The target is the cysteine metabolism repressor from Bacillota.

Target sequence: MKLSTRGRYGLMAMYHLAENYGEGPLSVNYIAEAEDLSVAYLEQLFSRLKTRKLVKSIRGAQGGYVLARPPEEIAIGDVISALEGEMSFSCCSAEDEISCERGEACSAKSILDRIQAQVDSVLDSMTLADMRQ

Starting binder sequence: GDEEEALDADPEEDAFDARLEKKNPQKLQEQLEFMIEFYAEEVEQAKAEGAEPEELEYYQRMHRKYQRKLKRFLARQAALQ

Modelled complex:
Amino acid sequence: MKLSTRGRYGLMAMYHLAENYGEGPLSVNYIAEAEDLSVAYLEQLFSRLKTRKLVKSIRGAQGGYVLARPPEEIAIGDVISALEGEMSFSCCSAEDEISCERGEACSAKSILDRIQAQVDSVLDSMTLADMRQ
Amino acid sequence: GDEEEALDADPEEDAFDARLEKKNPQKLQEQLEFMIEFYAEEVEQAKAEGAEPEELEYYQRMHRKYQRKLKRFLARQAALQ
């Protein structure tokens, strides 16, 4: 399992919003300059995050983006899912046809399912507030 | 057409790209590759959902825009090698 550039930069953008939570919106330009990312790139990331109701846009000269909920209410897994889709160690990826074919009989399935459950538990239990440590 | 090219033109984006290329060319490449992938996905999603022709055409145009930017970037990097 590997986070793509999309996932990494999305978490970085959300970190800025979480760090500034309660201080008003952050502009795309501010985050773009802080992270050396293009404005066009960040606007596409925020569009997807907004569609998944993780951020809200604020209009006006002092506008930008805010988190839709407090940082402690936004799981890391929610952010990753919004940008990457489902992240799976287990065998139903396109490259692991044999595990899907054999189901519970696959010798690796038990360990991969356990790994998947632990990863899911971590991603669901960690929040943007944990990034502010 | 001419309207298409005007919509593709973005002097501020071009200035940012030029500055980032000098500072960190690999990071610029990563961003261009993301934009290509993003618009490729939007094209496929729009086709699957039966999007309006104008919407599909926009995504295809943006996909070509970033492919062109990456191609030119790679040519500049190869000339430095």

Every structure and outcome described here was computed, and none was confirmed by experiment.

Bottom line on alanine in place of the binder's Phe16: poorer predicted binding than the starting design, which remained the parent. From the binder's second helix, the phenyl ring had rested against a target loop formed by Asp36, Leu37 and Ser38. The mutant could not be placed reliably on the target, perhaps because a methyl group left that loop uncovered.

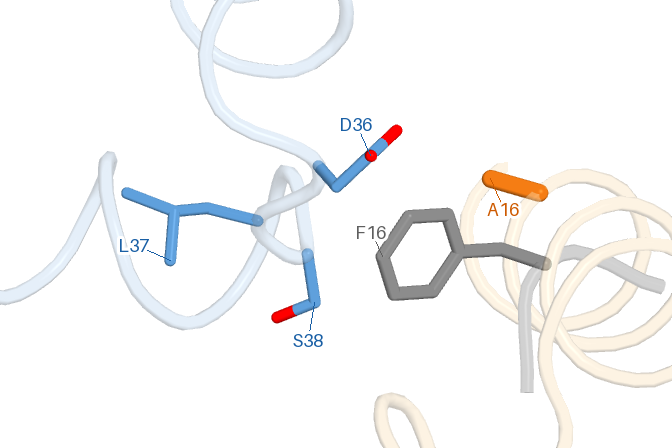
Alanine in place of Phe16 near the target's Asp36, Leu37 and Ser38, with the old side chain gray, the new one orange and target residues blue. These views use one predicted model apiece and draw its polar contacts as dashes; a bond that most other predictions lack is treated as absent in the text.

Lysine in place of Glu41, in the parent's third helix, left predicted binding about where it was, and was not kept. The glutamate had formed salt bridges with the target's Arg6 and Arg48, whereas lysine put a positive charge near Arg48. The binder's Phe38 and Glu42 also lost hold of Arg48, while its Phe34 gained contact with the target's Gln44. Tolerance of a charge reversal suggested that these salt bridges contributed little.

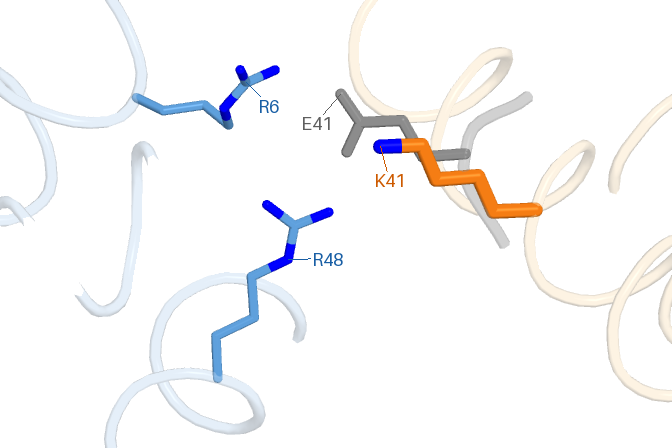
Lysine in place of Glu41, with the target's Arg6 and Arg48.

Basically, tryptophan in place of Phe38 moved predicted binding very little, so the parent stood. Like phenylalanine, this third-helix tryptophan lay against the target's Gln44 and Arg48. It added a hydrogen bond to Gln44, but the binder's Glu42 lost its salt bridge to Arg48. The site seemed to accept either ring.

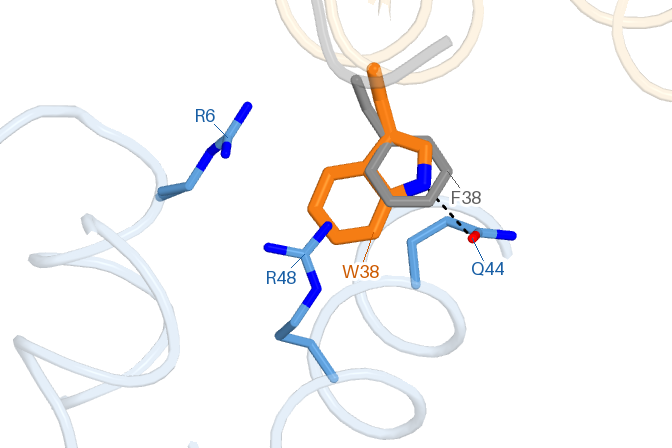
Tryptophan in place of Phe38, with the target's Arg6, Gln44 and Arg48.

Against the parent, leucine in place of Phe16 was predicted to bind more weakly and was dropped. The ring's contact with the target's Asp36, Leu37 and Ser38 gave way to an uncertain binding arrangement. Leucine is hydrophobic but branched and smaller, so hydrophobicity alone appeared insufficient against this loop.

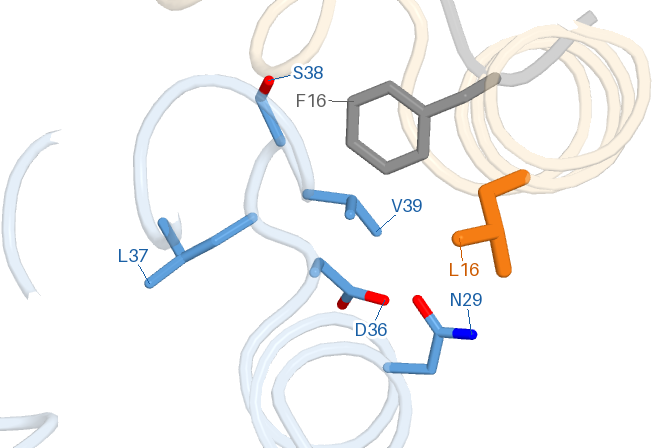
Leucine in place of Phe16, with the target's Asn29, Asp36, Leu37, Ser38 and Val39.

The verdict on glutamine in place of Glu42 was essentially unaffected predicted binding, and the parent stayed. The third-helix glutamate had paired with the target's Arg48, while its neutral counterpart found no lasting partner. That ion pair was apparently dispensable.

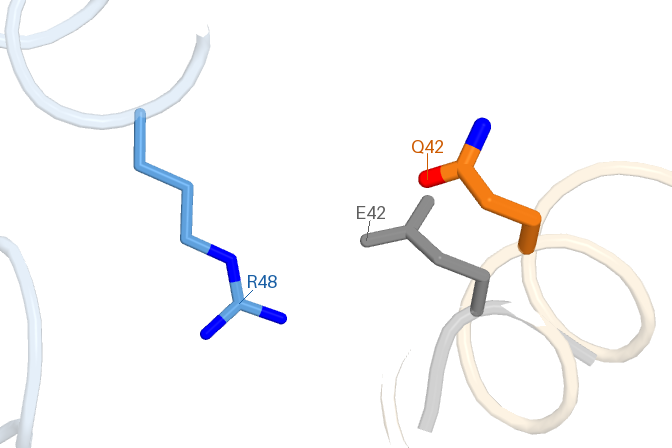
Glutamine in place of Glu42, with the target's Arg48.

Phenylalanine in place of Tyr39 left the parent's modelled binding much as it was, and was not adopted. Removing the hydroxyl from this third-helix residue cost a hydrogen bond to the target's Gln44, which the remaining ring only grazed. The bond may have been worth little more than the bonds both groups could make with water.

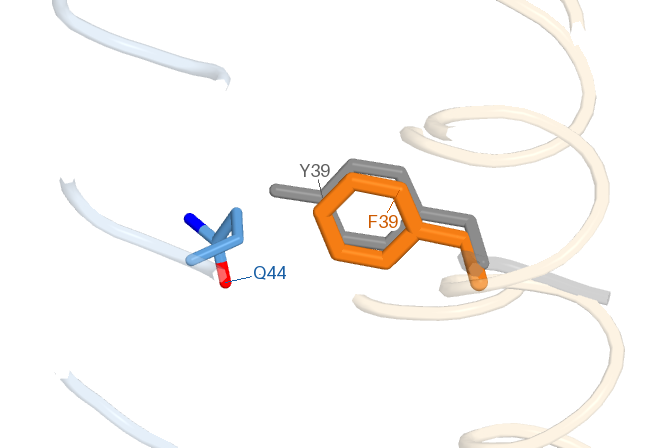
Phenylalanine in place of Tyr39, with the target's Gln44.

Histidine in place of Phe16 pushed predicted binding downward and was set aside. With this smaller, more polar ring where phenylalanine had covered the target's Asp36, Leu37 and Ser38, no dependable complex emerged. Aromatic character alone did not seem to be enough either.

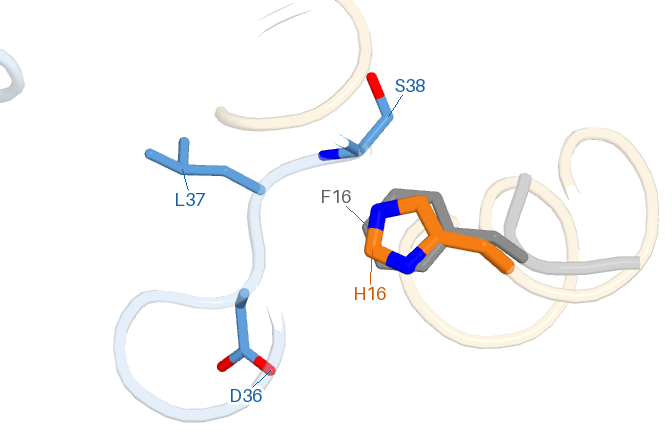
Histidine in place of Phe16, with the target's Asp36, Leu37 and Ser38.

Phenylalanine in place of Glu41 versus the parent: weaker predicted binding, so the glutamate stayed. A residue that had bridged the target's Arg6 and Arg48 became a hydrophobic ring, and the binder's position became uncertain. Because lysine had been tolerated, lost negative charge was an unlikely explanation. A rigid, nonpolar group may simply have fitted poorly beside the arginines.

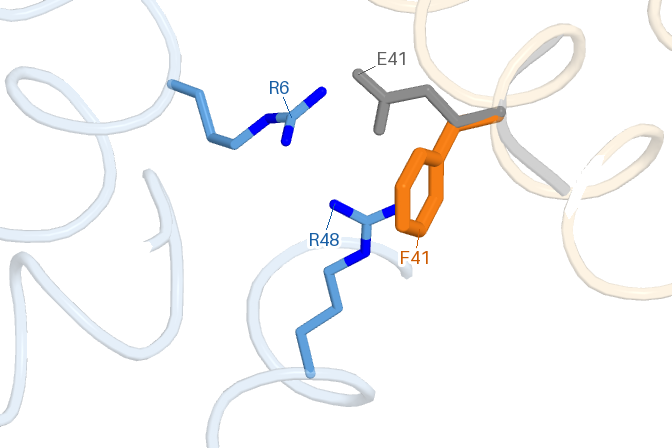
Phenylalanine in place of Glu41, overlaid on the parent's pose, with the target's Arg6 and Arg48.

For asparagine in place of Phe16, the bottom line was poorer predicted binding, and the parent was retained. The small amide yielded no trustworthy placement against the target's Asp36, Leu37 and Ser38. Taken with alanine, leucine and histidine, it suggested that the loop favored a broad, flat, nonpolar face.

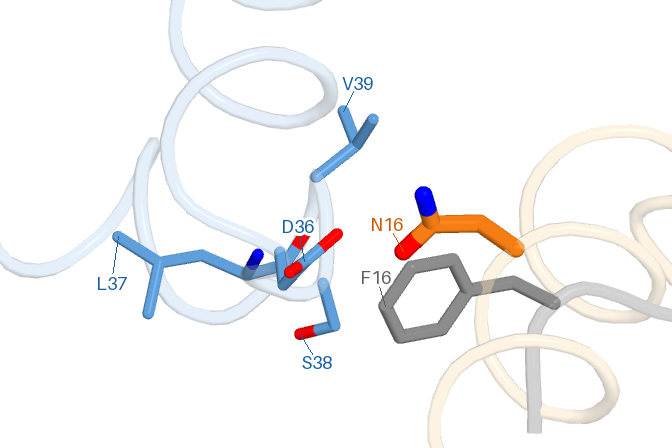
Asparagine in place of Phe16, with the target's Asp36, Leu37, Ser38 and Val39.

Introduced into the parent, lysine in place of Glu42 hardly shifted predicted binding and was not carried forward. The salt bridge to the target's Arg48 vanished, and lysine made no persistent contact. The binder's Phe38 also left Arg48 and its Glu41 left Arg6, while its Phe34 reached the target's Gln44. These contacts could apparently rearrange at little cost.

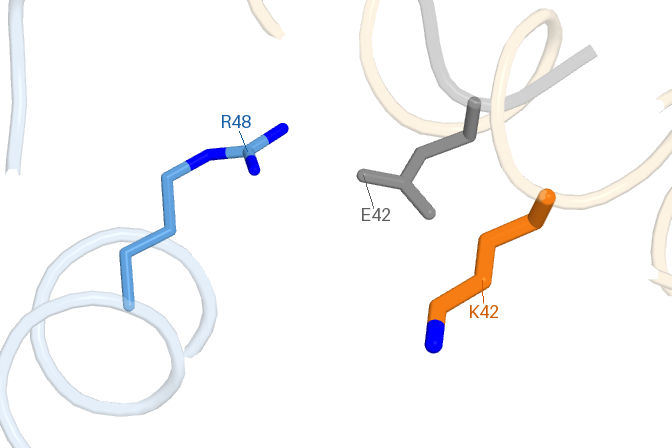
Lysine in place of Glu42, with the target's Arg48.

Phenylalanine in place of Gln31 drove predicted binding down and was discarded. From the third helix, glutamine had hydrogen-bonded to the backbone of the target's Asp36 and Ser38 while lying against Leu37. The mutant had no well-defined bound position. A phenyl ring cannot make those bonds, and its bulk may also have crowded the loop.

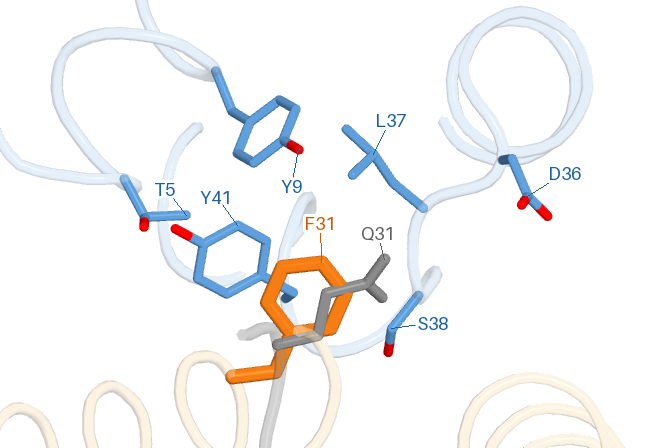
Phenylalanine in place of Gln31, with the target's Thr5, Tyr9, Asp36, Leu37, Ser38 and Tyr41.

Compared with the parent, glutamine in place of Phe34 was predicted to bind far more strongly, and this mutant became the new parent. The third-helix ring had pressed against the target's Arg6, Tyr41 and Leu45. Glutamine gave up Leu45, kept Tyr41 and formed a hydrogen bond to Arg6, while the binder's Phe38 gained contact with Arg6 and Tyr41. The slimmer, polar side chain probably suited the site better and made room for the neighboring ring.

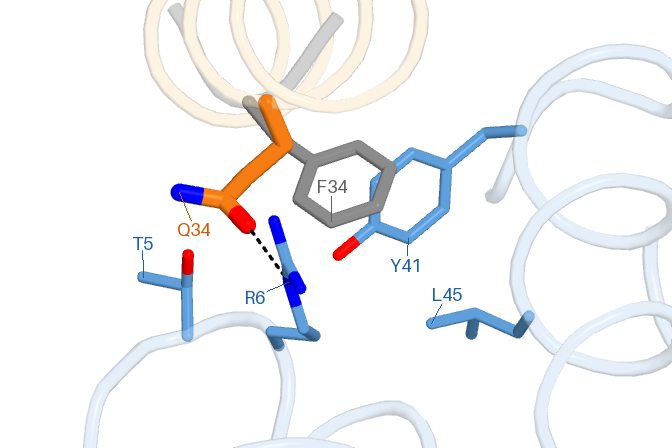
Glutamine in place of Phe34, with the target's Thr5, Arg6, Tyr41 and Leu45.

The upshot of serine in place of Lys23 was poorer predicted binding, so lysine was kept. Reaching from the second helix, it had lain along the target's Asp36 and formed a salt bridge with it. Serine, short and uncharged, made no steady contact. Lost charge, lost reach or both could have been responsible.

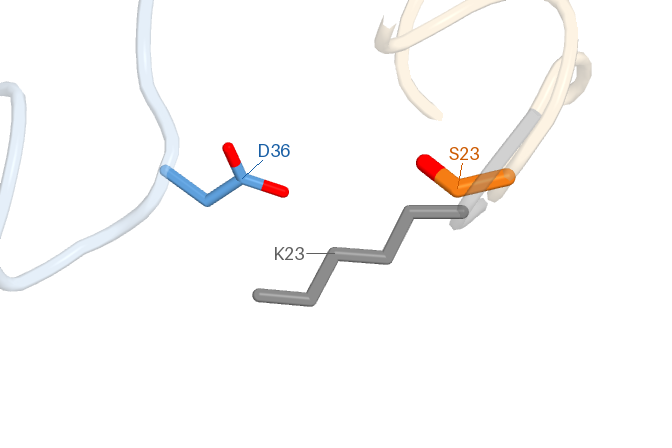
Serine in place of Lys23, with the target's Asp36.

Phenylalanine in place of Leu20, when put into the parent, shifted predicted binding sharply for the worse and was rejected. This second-helix leucine had only brushed the target's Asp36, yet the mutant could not be positioned with any certainty. So light a contact did not explain the size of the effect, though the larger ring may have crowded the loop or disturbed the binder's own helices.

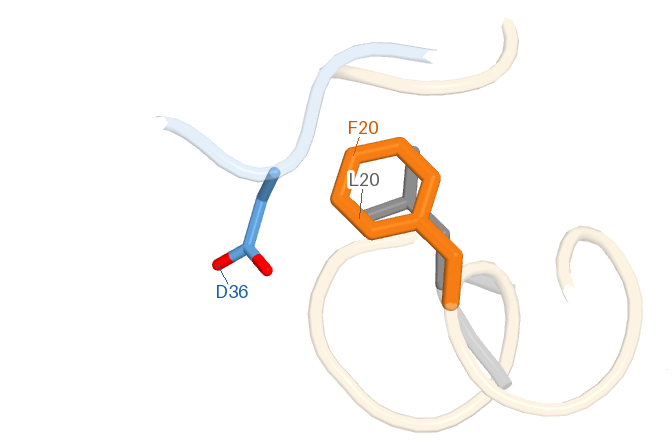
Phenylalanine in place of Leu20, overlaid on the parent's pose, with the target's Asp36.

Methionine in place of Lys27 pushed predicted binding upward, and the mutant took over as parent. The third-helix lysine had rested against the target's Tyr9 and Asp36 and hydrogen-bonded to the backbone of Glu35. Methionine lost that bond, kept the other contacts and added the target's Leu37. A flexible, nonpolar chain plausibly sat between tyrosine and leucine more comfortably than a charged one.

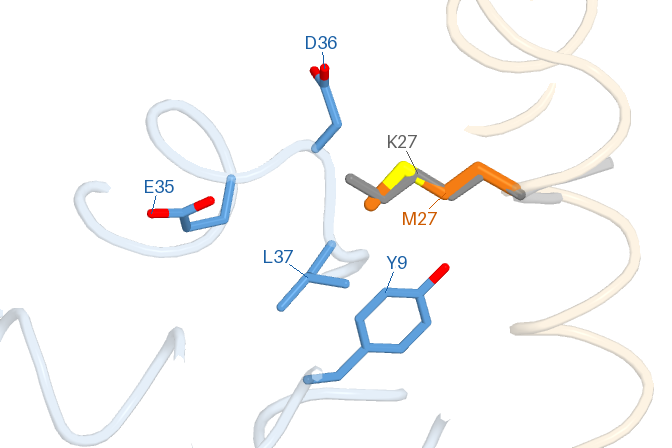
Methionine in place of Lys27, with the target's Tyr9, Glu35, Asp36 and Leu37.

Aspartate in place of Gln34 versus the parent: stronger predicted binding, making this mutant the parent in turn. Glutamine had touched the target's Arg6 and Tyr41 and hydrogen-bonded to Arg6. Aspartate stayed against Tyr41 and hydrogen-bonded to Thr5, Tyr41 and the backbone of Arg6, while the binder's Glu30 gained a salt bridge to the target's Arg8. Aspartate made no salt bridge itself, so its advantage probably lay in a short side chain well placed to accept hydrogen bonds.

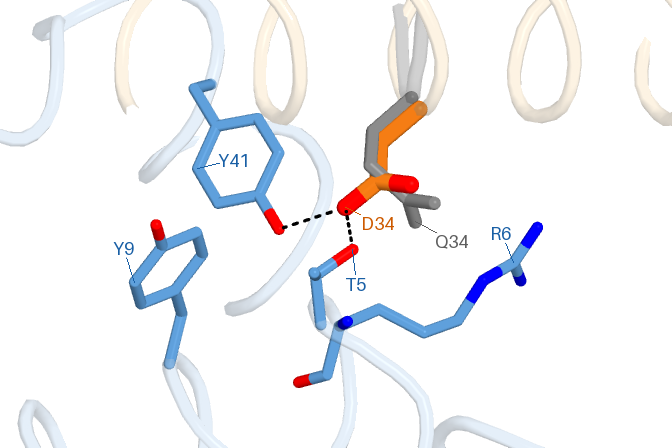
Aspartate in place of Gln34, with the target's Thr5, Arg6, Tyr9 and Tyr41.

Bottom line on tyrosine in place of Met35: much poorer predicted binding, and the parent was kept. Tyrosine preserved this third-helix position's contacts with the target's Ala40, Tyr41 and Gln44 and added a hydrogen bond to the Tyr41 backbone, but the binder shifted. Its Glu30 gained a hydrogen bond to the target's Thr5, and its Asp34 gained close contact and a salt bridge with Arg6. Meanwhile its Leu20, Lys23 and Met27 all lost the target's Asp36. The ring seemed to lever the binder off that loop, at a cost the new bonds did not repay.

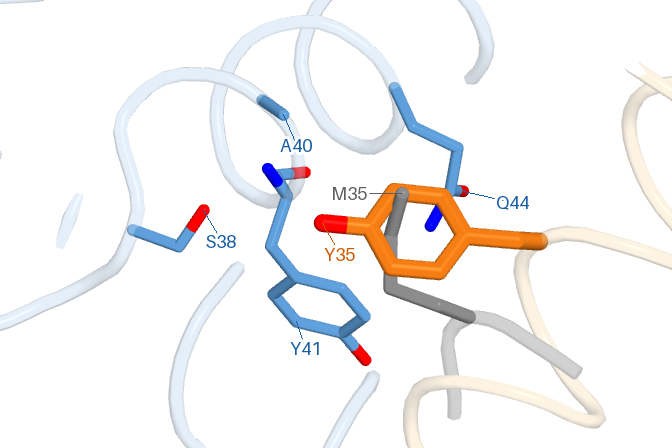
Tyrosine in place of Met35, with the target's Ser38, Ala40, Tyr41 and Gln44.

Threonine in place of Glu42 left predicted binding level with the parent's and was not taken up. The salt bridge to the target's Arg48 was replaced by glancing contact with Gln44 and Arg48. As with glutamine and lysine, the position appeared indifferent to charge.

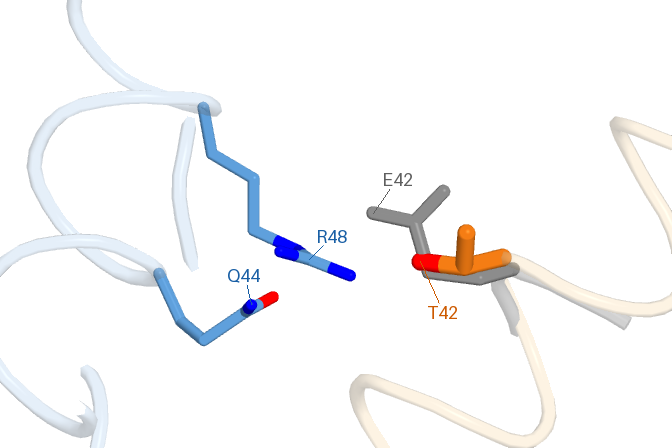
Threonine in place of Glu42, with the target's Gln44 and Arg48.

The best design overall carried methionine in place of Lys27 and aspartate in place of Phe34. It was predicted to bind far better than the starting design, with a confidently modelled interface.

Final binder sequence: GDEEEALDADPEEDAFDARLEKKNPQMLQEQLEDMIEFYAEEVEQAKAEGAEPEELEYYQRMHRKYQRKLKRFLARQAALQ

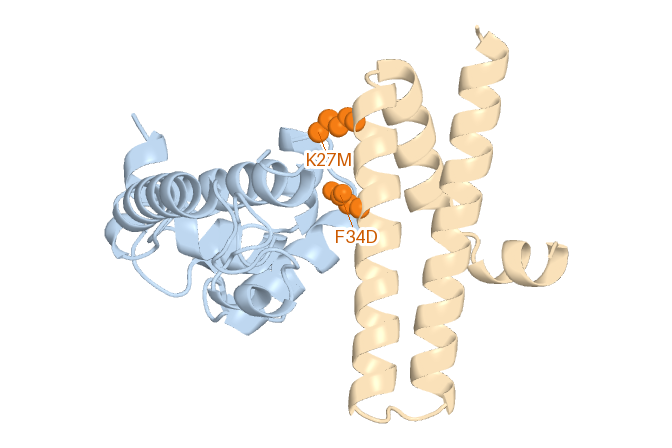
The whole final complex, with the target pale blue, the binder pale orange and side chains that differ from the start as orange spheres.

Above all, the predictions favored a close fit around the target's Asp36, Leu37 and Ser38. On the binder, that meant a phenyl ring at position 16, a long, positive lysine at 23, a flexible, nonpolar methionine at 27 and a glutamine at 31 to bond with the loop's backbone. Beside the target's Thr5, Arg6 and Tyr41, they favored a small hydrogen-bond acceptor at binder position 34, with aspartate ahead of glutamine and both well ahead of phenylalanine. Methionine at 35 suited the surface formed by the target's Ala40, Tyr41 and Gln44.

Toward the target's Gln44 and Arg48, the predictions were more permissive. Either phenylalanine or tryptophan served at binder position 38, the hydroxyl at 39 was optional, and neither 41 nor 42 needed a negative charge. The changes to avoid were smaller or more polar residues at 16, a short, neutral one at 23, and the bulky rings tried at 20, 31, 35 and 41. Extra hydrogen bonds and salt bridges did not improve predicted binding when they came at the expense of the binder's hold on the Asp36 loop.